User: The target is a tetratricopeptide repeat protein from Streptomyces, possibly just one domain of it: MLSRHNLASALARQGEHAEAARLLQQALDDHARVLGVTHPHTLASRDSLGLALDAMGEHAEAVRLHRQTLDDRIRVLGSNHPATSTSRHILASALARMGEREEAVRLATTDPR

The starting design is an antibody Fv: VH: QVQLQESGPGLVAPSQSLSITCTVSGFSLTSYNVNWVRQPPGKGLEWLGMILSNGNTNYNSALKSRLSISKDNSKSQVFLKMNSLHTDDTARYYCARLFLGAMNYWGQGTTVTVSS VL: DIVLTQSPASLSASVGETVTITCRASGNINEMVAWYQQKQGKSPQLLVYYADRLADGVPSRFSGSGSGTQYSLKINSLQPDDFGSYYCQHRSRTFTFGGGTKLEIK

Predicted structure:
Amino acid sequence: MLSRHNLASALARQGEHAEAARLLQQALDDHARVLGVTHPHTLASRDSLGLALDAMGEHAEAVRLHRQTLDDRIRVLGSNHPATSTSRHILASALARMGEREEAVRLATTDPR
Amino acid sequence: QVQLQESGPGLVAPSQSLSITCTVSGFSLTSYNVNWVRQPPGKGLEWLGMILSNGNTNYNSALKSRLSISKDNSKSQVFLKMNSLHTDDTARYYCARLFLGAMNYWGQGTTVTVSS
Amino acid sequence: DIVLTQSPASLSASVGETVTITCRASGNINEMVAWYQQKQGKSPQLLVYYADRLADGVPSRFSGSGSGTQYSLKINSLQPDDFGSYYCQHRSRTFTFGGGTKLEIK
């Protein structure tokens, strides 16, 4: 699980985003099954998968994953937690790349609350 | 609902150019990558190329010198152009939306016959 | 360049049987494999992606497996509606399809 995530990060740094995304999907599935869907390692894998998808132009799927992570972090950690704030910024960036500028701005200005 | 629909010339003479339009609905071309795939009669699938959400393109290396893929995001249209047609370019031409390394929505395809 | 070789090229089987179609790659493709079904006169439809993940709406009697250079699509309890052609596909920066397998129901 962790070594699969680390390999994916190395591949992403090398620009191999498609292979990174496949490994991150596997890591996400394994973490969700073993650790739970809202475990920090599961959420980190989902974040990394969304970033790899964004790098490959699959912005709508990236937004879906980042919105799911934001919703999970709000529920588990609360709206004011630093990790939740990170999720808002990640989602706002993905929305901006998808062309949803008004929602991207609203999310960015909600944080730092 | 996601839809893709190809529109092409039907019959084209050899040495001329082919132009096909893929009109999409239910998704934005700034959020998804679109592929072109063809299938000669009675034969298998051949990938032609892809246009990314940002407008960058990747092509089948064997066909690269003859292919051009472009799009108009505001019209929800993707365009395939192929130059210097041969009779073996006769095929059904598809556009398809990329999802996680695979093509999860396909158009119905349009048949192009290259014949004198 | 990766070449995908499907086998068999054609296959006949009876309703209710289990069949397996294989896709062999000329090099390691790291489970970046999809499978498609194409019924006569219709567009291809996605069955499996990332080697073993079932696409939405695909019946669970379809399954994909494999690693490295060897991949398979398995169809349990073959139904009359399953006849047609099947293609594997690999993705890198570009895309490659296998040559296809025609499944005929006895």
């Amino acid at each position: 699980m962790l070594s699969r995530h680390n390999l994916a990060s190395a591949l992403a740094r090398q620009g191999e985003h498609a292979e990174a995304a496949r490994l991150l999907q596997q890591a996400l599935d394994d973490h969700a099954r073993v650790l739970g869907v809202t475990h920090p390692h599961t959420l980190a894998s989902r974040d990394s998968l969304g970033l790899a998808l964004d790098a490959m132009g699959e912005h709508a799927e990236a937004v879906r994953l980042h919105r799911q992570t934001l919703d999970d972090r709000i529920r588990v950690l609360g709206s004011n937690h630093p990790a939740t704030s990170t999720s808002r910024h990640i989602l706002a960036s993905a929305l901006a790349r998808m062309g949803e500028r008004e929602e991207a701005v609203r999310l960015a200005t909600t944080d730092p609350r | 609902q996601v839809q893709l629909q190809e529109s092409g010339p039907g019959l084209v003479a050899p040495s001329q150019s082919l132009s096909i339009t893929c009109t999409v609905s239910g998704f934005s071309l700034t959020s998804y990558n679109v592929n072109w795939v063809r299938q000669p009669p009675g034969k298998g699938l051949e990938w032609l190329g892809m246009i990314l959400s940002n407008g960058n393109t990747n092509y089948n290396s064997a066909l690269k010198s003859r292919l051009s893929i472009s799009k108009d995001n505001s019209k929800s249209q993707v365009f395939l152009k192929m130059n210097s047609l041969h009779t073996d370019d006769t095929a059904r031409y598809y556009c398809a939306r990329l999802f996680l390394g695979a093509m999860n929505y396909w158009g119905q395809g349009t048949t192009v016959t290259v014949s004198s | 360049d990766i070449v995908l070789t499907q086998s068999p090229a054609s296959l006949s089987a009876s309703v209710g049987e289990t069949v397996t179609i294989t896709c062999r790659a000329s090099g390691n493709i790291n489970e970046m494999v999809a499978w498609y079904q194409q019924k006569q006169g219709k567009s291809p439809q996605l069955l499996v992606y990332y080697a073993d993940r079932l696409a939405d709406g695909v019946p669970s009697r379809f399954s994909g497996s494999g690693s490295g250079t060897q991949y398979s699509l398995k169809i349990n309890s073959l139904q009359p509606d399953d006849f047609g052609s099947y293609y594997c596909q690999h993705r890198s920066r570009t895309f490659t399809f296998g040559g296809g397998t025609k499944l005929e129901i006895k």

Where do they meet?

Expert: A model predicts every structure and mutation effect here; none is measured. HC and LC mark the antibody's heavy and light chains, each numbered sequentially.

The HC loops surround the target's Gly57–Glu58 loop, hydrogen-bonding to the backbone from Met56 to His59 and reaching Leu53, Ala60, Glu61 and Met98. The LC lies along a target helix bearing Ala18, Glu19, Arg22, Gln25 and Asp29. The starting sequence is the first working design, against which mutants are compared.

User: What happens with HC Ser53Arg and LC Arg93Tyr?

Expert: HC Ser53 hydrogen-bonds to the target's Gly57 backbone and His59, while LC Arg93 only grazes target Gly15 and Glu16. The mutant scores far below the working design and has no reliable pose. Arginine may be too large for serine's niche, though either mutation could be responsible.

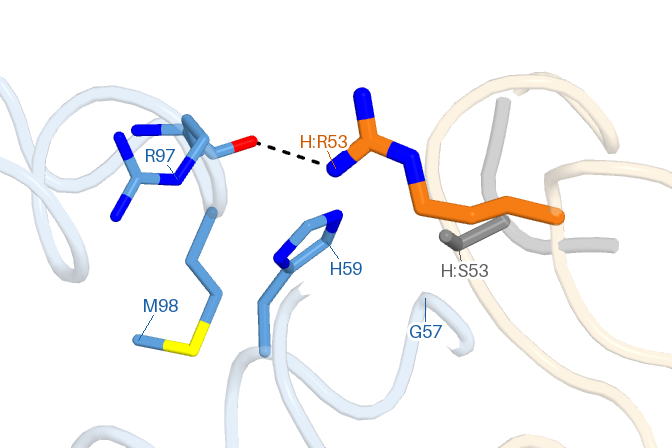
HC Ser53Arg near target Gly57 and His59, with the old side chain gray, the new one orange and target residues blue. The close-ups each come from a single predicted structure, whose polar contacts are dashed; only those that persist from model to model count as bonds in the text.

User: And HC Tyr32Phe with HC Ser53Thr?

Expert: HC Tyr32 rests on target Ala60, and HC Ser53 bonds to target Gly57 and His59. This pair also scores far below, with no dependable pose to inspect. Both changes are conservative, removing a hydroxyl and adding a methyl, which suggests that at least one position has little tolerance.

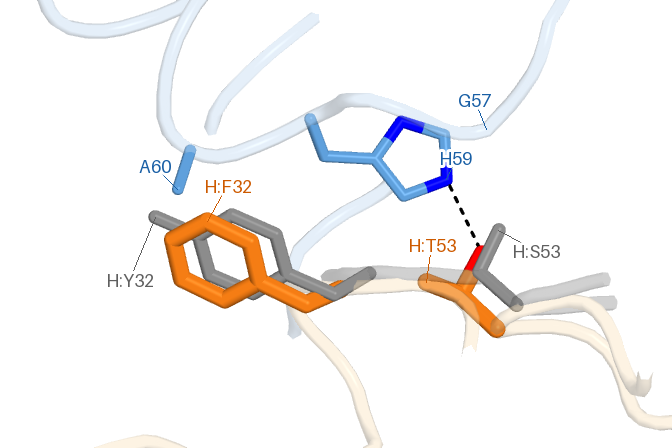
HC Tyr32Phe and Ser53Thr beside target Gly57, His59 and Ala60.

User: What about LC Tyr50Thr?

Expert: LC Tyr50 lies against target Arg22 and Gln25. Threonine scores far below it, and the antibody's placement becomes uncertain. A short, branched side chain probably cannot replace the broad face that the ring offers those long target side chains.

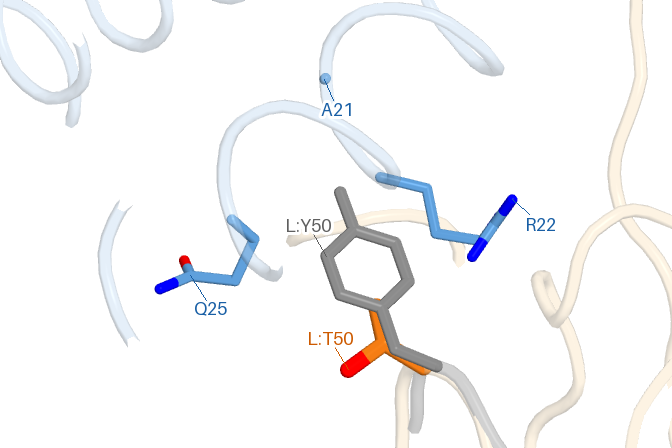
LC Tyr50Thr overlaid on the working design's pose, near target Arg22 and Gln25.

User: How do HC Ser31Gly and HC Asn54Asp fare?

Expert: HC Ser31 makes a backbone-to-backbone hydrogen bond with target His59 and touches Ala60 and Met98; HC Asn54 has no steady partner. The mutant scores above the working design and replaces it. HC Gly31 bonds to the backbones of both target His59 and Ala60, and HC Thr30 settles against target Met98, although LC Met32 leaves target Glu19. Glycine may let the backbones fit more closely. HC Asp54 makes no lasting contact, but its contribution cannot be excluded.

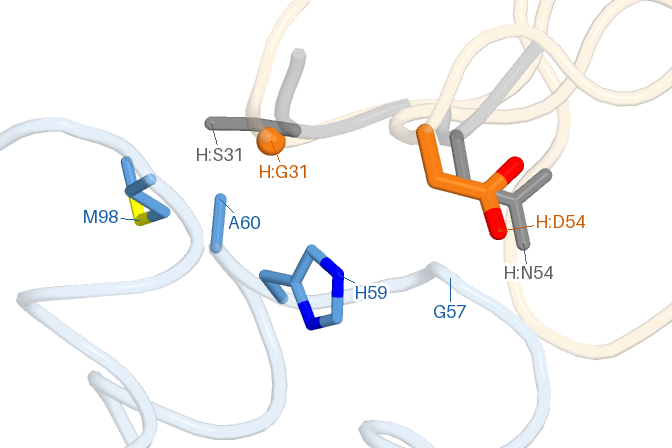
HC Ser31Gly and Asn54Asp with target His59, Ala60 and Met98.

User: What does HC Asn33Tyr do?

Expert: HC Asn33 hydrogen-bonds to the target's Met56 backbone and sits against Gly57. With tyrosine, the design scores far below and yields no trustworthy pose. The ring plausibly fits poorly where a compact amide meets the backbone.

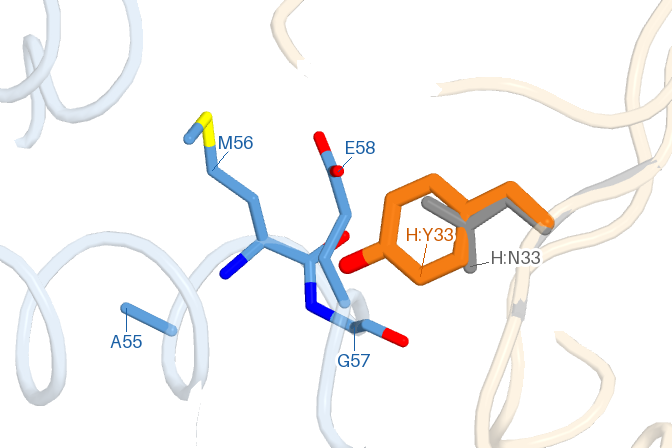
HC Asn33Tyr overlaid on the working design's pose, near target Met56, Gly57 and Glu58.

User: And HC Leu100Arg?

Expert: HC Leu100 touches target Leu53 and bonds through its backbone to Glu58. Arginine scores above leucine and is carried forward. It keeps both contacts and adds a hydrogen bond to target Gln25 and a salt bridge to Glu61. Its long stem probably preserves the nonpolar packing while its tip reaches polar partners, outweighing the nearby positive charge of target Arg64.

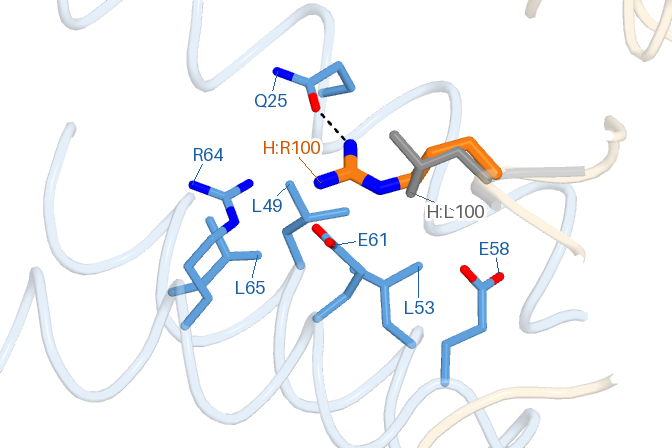
HC Leu100Arg among target Gln25, Leu53, Glu58, Glu61 and Arg64.

User: What about HC Ser28Gly with HC Leu52Gly?

Expert: HC Ser28 has no stable target contact, and HC Leu52 merely brushes target Met56. Scoring above the working design, this mutant takes its place. Neither glycine engages the target, but HC Ser53 and Asp54 each pick up a hydrogen bond to target His59. Less bulk or more flexibility may help the loops settle, though the two mutations' effects cannot be separated.

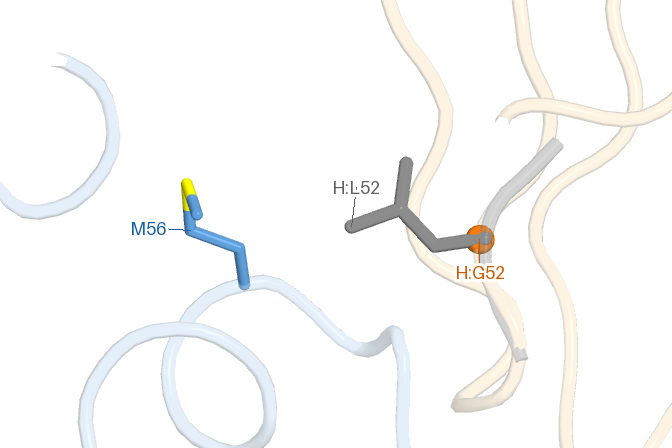
HC Leu52Gly beside target Met56.

User: What comes of HC Ser53Asn and LC Arg53Phe?

Expert: HC Ser53 bonds to target Gly57 and His59; LC Arg53 leans on target Gln25 and forms a salt bridge with Asp29. The result scores far below the working design, with no reliable pose. Phenylalanine cannot form that bridge, and asparagine may crowd the loop, so either could be at fault.

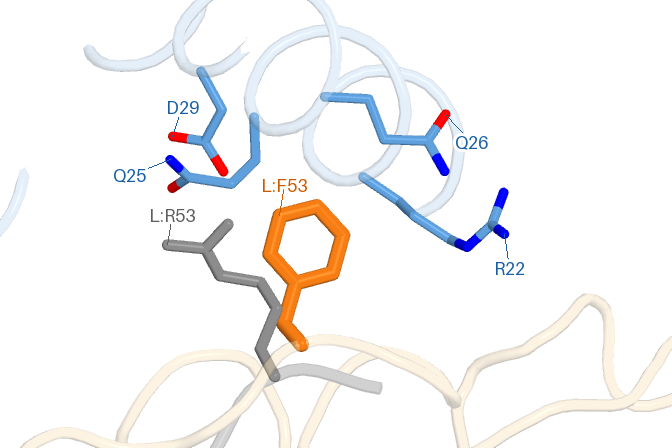
LC Arg53Phe near target Gln25 and Asp29.

User: How about HC Asn33Lys?

Expert: HC Asn33 bonds to the target's Met56 backbone. Lysine scores below it. The new side chain keeps that bond and touches target Gly57, but HC Asp54 loses its bond to target His59. Accommodating the longer chain may disturb the neighboring loop.

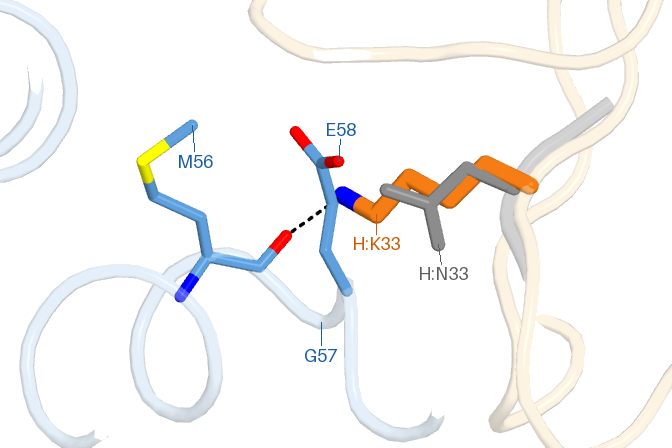
HC Asn33Lys with target Met56, Gly57 and Glu58.

User: And HC Gly31Trp with HC Asn33Ser?

Expert: HC Gly31 bonds to the target backbone at His59 and Ala60, and HC Asn33 does so at Met56. This combination scores far below the working design. HC Trp31 spreads over target Ala60, Val63, Met98 and Glu100, bonding to Ala60 and Glu100 but no longer to His59. HC Ser33 bonds to target Gly57, while HC Ser53 loses its bond there and HC Asp54 loses target His59. Despite some gains elsewhere, the new contacts apparently cannot replace the original network.

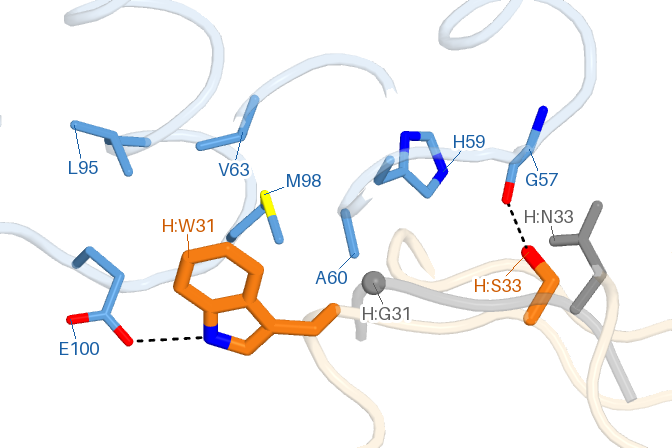
HC Gly31Trp and Asn33Ser near target Gly57, His59, Ala60, Met98 and Glu100.

User: What about HC Gly31Tyr with HC Asp54Gln?

Expert: Both old residues bond to target His59, and the glycine also to Ala60. The mutant scores far below the working design. HC Tyr31 keeps the Ala60 bond and reaches target Met98 and Glu100, while HC Gln54 turns to the target's Arg97 backbone. Both let go of His59, and HC Thr30, Asn33 and Ser53 lose their bonds to the target backbone. That disruption is the likely cost, whichever mutation causes it.

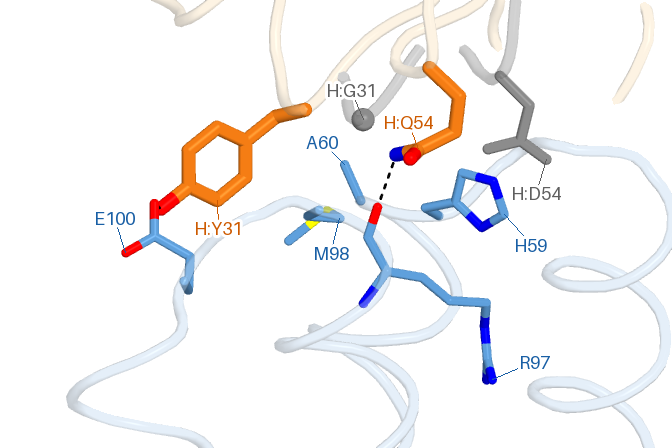
HC Gly31Tyr and Asp54Gln with target His59, Ala60, Arg97, Met98 and Glu100.

User: What does LC Arg91Leu do?

Expert: LC Arg91 only skims target Ala18 and Met56. Leucine scores above it and joins the working design. It has no steady target contact itself; LC Met32 regains target Glu19, and HC Arg100 loses its salt bridge to target Glu61. These contacts do not clearly explain the gain.

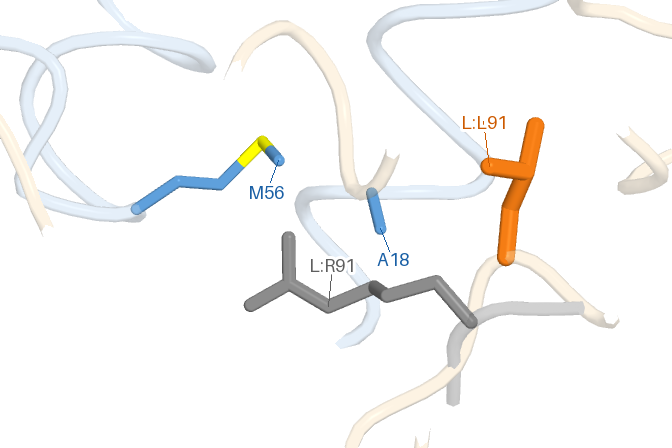
LC Arg91Leu near target Ala18 and Met56.

User: And the reversal, HC Arg100Leu?

Expert: HC Arg100 now lies against target Leu49 and Leu53 and bonds to Gln25 and Glu58. Restoring leucine scores far below keeping arginine. Of those contacts, only Leu53 and Glu58 remain, the pose shifts, and HC Asn33 and Asp54 each lose a contact. Arginine's reach seems to help hold the antibody's orientation.

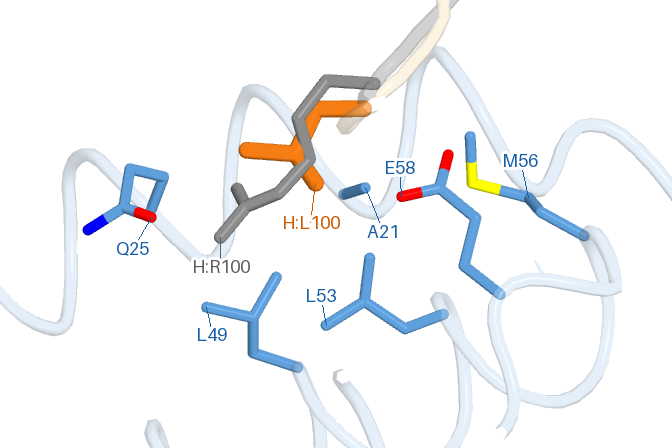
HC Arg100Leu among target Gln25, Leu49, Leu53 and Glu58.

User: How do HC Gly31Ser and LC Asn30Tyr fare?

Expert: HC Gly31 pairs with the target backbone at His59 and Ala60. LC Asn30 touches and hydrogen-bonds to target Glu19, and its backbone bonds to Arg22. The mutant scores far below the working design and cannot be placed with confidence. Either set of bonds may be disturbed.

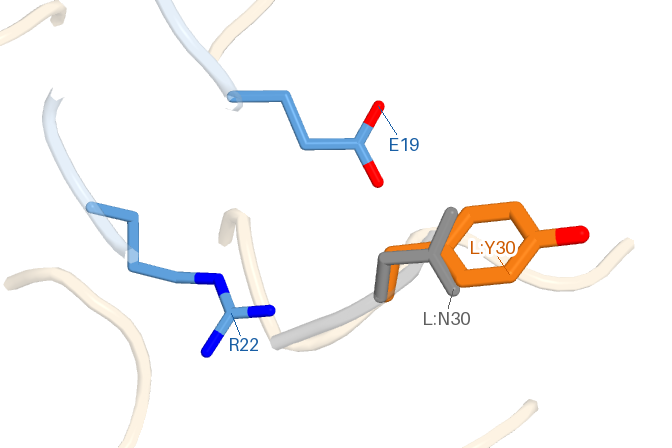
LC Asn30Tyr overlaid on the working design's pose, beside target Glu19 and Arg22.

User: What if HC Gly31Ser comes with LC Glu31Asp?

Expert: HC Gly31 has its two backbone bonds, and LC Glu31 rests against target Arg22 in a salt bridge. This version scores far below too. LC Asp31 preserves both contacts, whereas HC Ser31 touches target Ala60 and Met98 but loses the His59 bond. HC Asp54 also loses target His59, and HC Asn33 leaves target Gly57. That points toward the serine without isolating it.

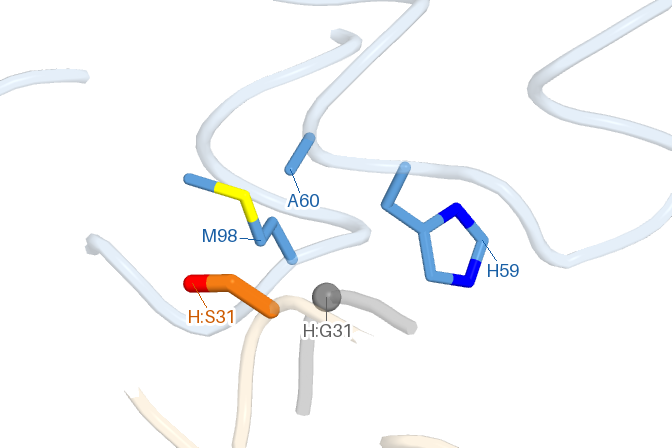
HC Gly31Ser with target His59, Ala60 and Met98.

User: What about HC Asn33Leu with HC Arg100Lys?

Expert: HC Asn33 engages target Met56 and Gly57; HC Arg100 meets target Gln25, Leu49, Leu53 and Glu58. Together the mutations score far below the working design. HC Leu33 touches target Gly57 and Glu58, but its side chain cannot hydrogen-bond to Met56. HC Lys100 keeps most of arginine's partners and bridges to target Glu61, yet misses Leu49. Either loss could matter.

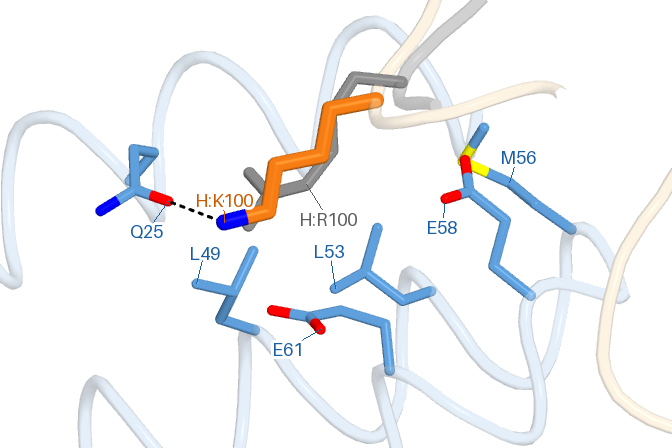
HC Arg100Lys among target Gln25, Leu49, Leu53, Glu58 and Glu61.

User: And HC Arg100Ala?

Expert: The HC Arg100 side chain spans target Gln25, Leu49 and Leu53, while its backbone bonds to Glu58. Alanine scores far below it. Only the backbone bond survives, and HC Asn33 comes away from target Gly57, suggesting that the long side chain supplies much of this position's value.

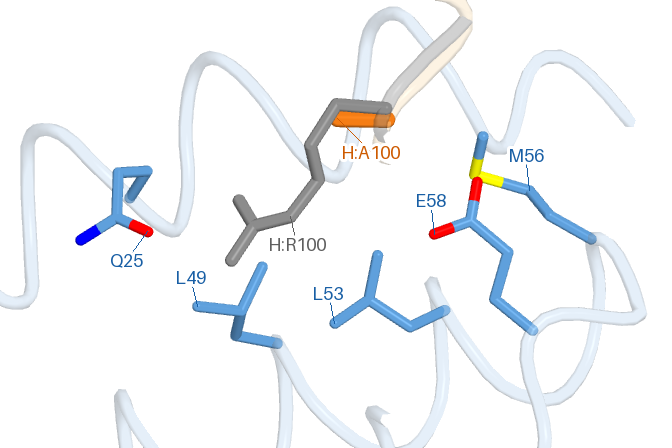
HC Arg100Ala near target Gln25, Leu49, Leu53 and Glu58.

User: Which design comes out best overall?

Expert: It carries HC Ser28Gly, Ser31Gly, Leu52Gly, Asn54Asp and Leu100Arg, plus LC Arg91Leu. It scores far above the start, and its interface is predicted with confidence.

Its sequence is: VH: QVQLQESGPGLVAPSQSLSITCTVSGFGLTGYNVNWVRQPPGKGLEWLGMIGSDGNTNYNSALKSRLSISKDNSKSQVFLKMNSLHTDDTARYYCARLFRGAMNYWGQGTTVTVSS VL: DIVLTQSPASLSASVGETVTITCRASGNINEMVAWYQQKQGKSPQLLVYYADRLADGVPSRFSGSGSGTQYSLKINSLQPDDFGSYYCQHLSRTFTFGGGTKLEIK

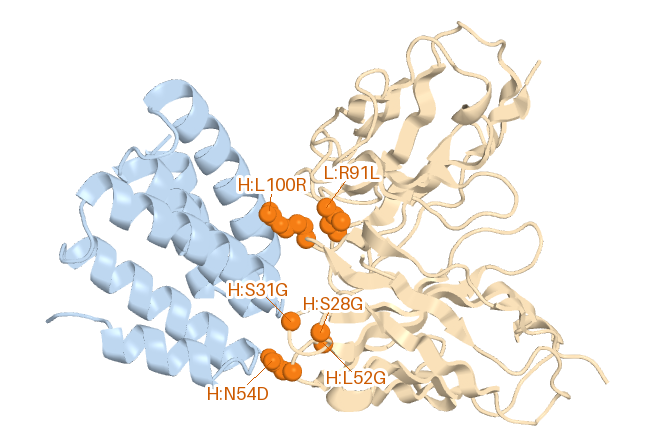
The whole final complex, with the target pale blue, the binder pale orange and side chains that differ from the start as orange spheres.

User: What does this target want from a binder?

Expert: The predictions favor small residues that hydrogen-bond closely to the target's Met56–Ala60 stretch: HC Gly31 through its backbone, and HC Asn33, Ser53 and Asp54 as compact polar partners. Alongside them, HC Tyr32 covers target Ala60 and HC Thr30 bonds to target Met98. At HC position 100 they favor arginine, long enough to lie across target Leu49 and Leu53 and bond to Gln25.

Along the target helix, the favored design keeps the LC Tyr50 ring on Arg22 and Gln25, nonpolar LC Met32 by Ala18, and polar LC Asn30 at Glu19. LC Glu31 and Arg53 complement the charges of target Arg22 and Asp29.

The predictions argue most directly against shortening HC Arg100, trading the LC Tyr50 ring for a small side chain, or enlarging HC Asn33. Extra bulk at HC positions 31 and 53 also looks unfavorable, though that evidence comes from paired mutations. Overall, they favor preserving the hydrogen bonds around the target loop over adding contacts at their expense.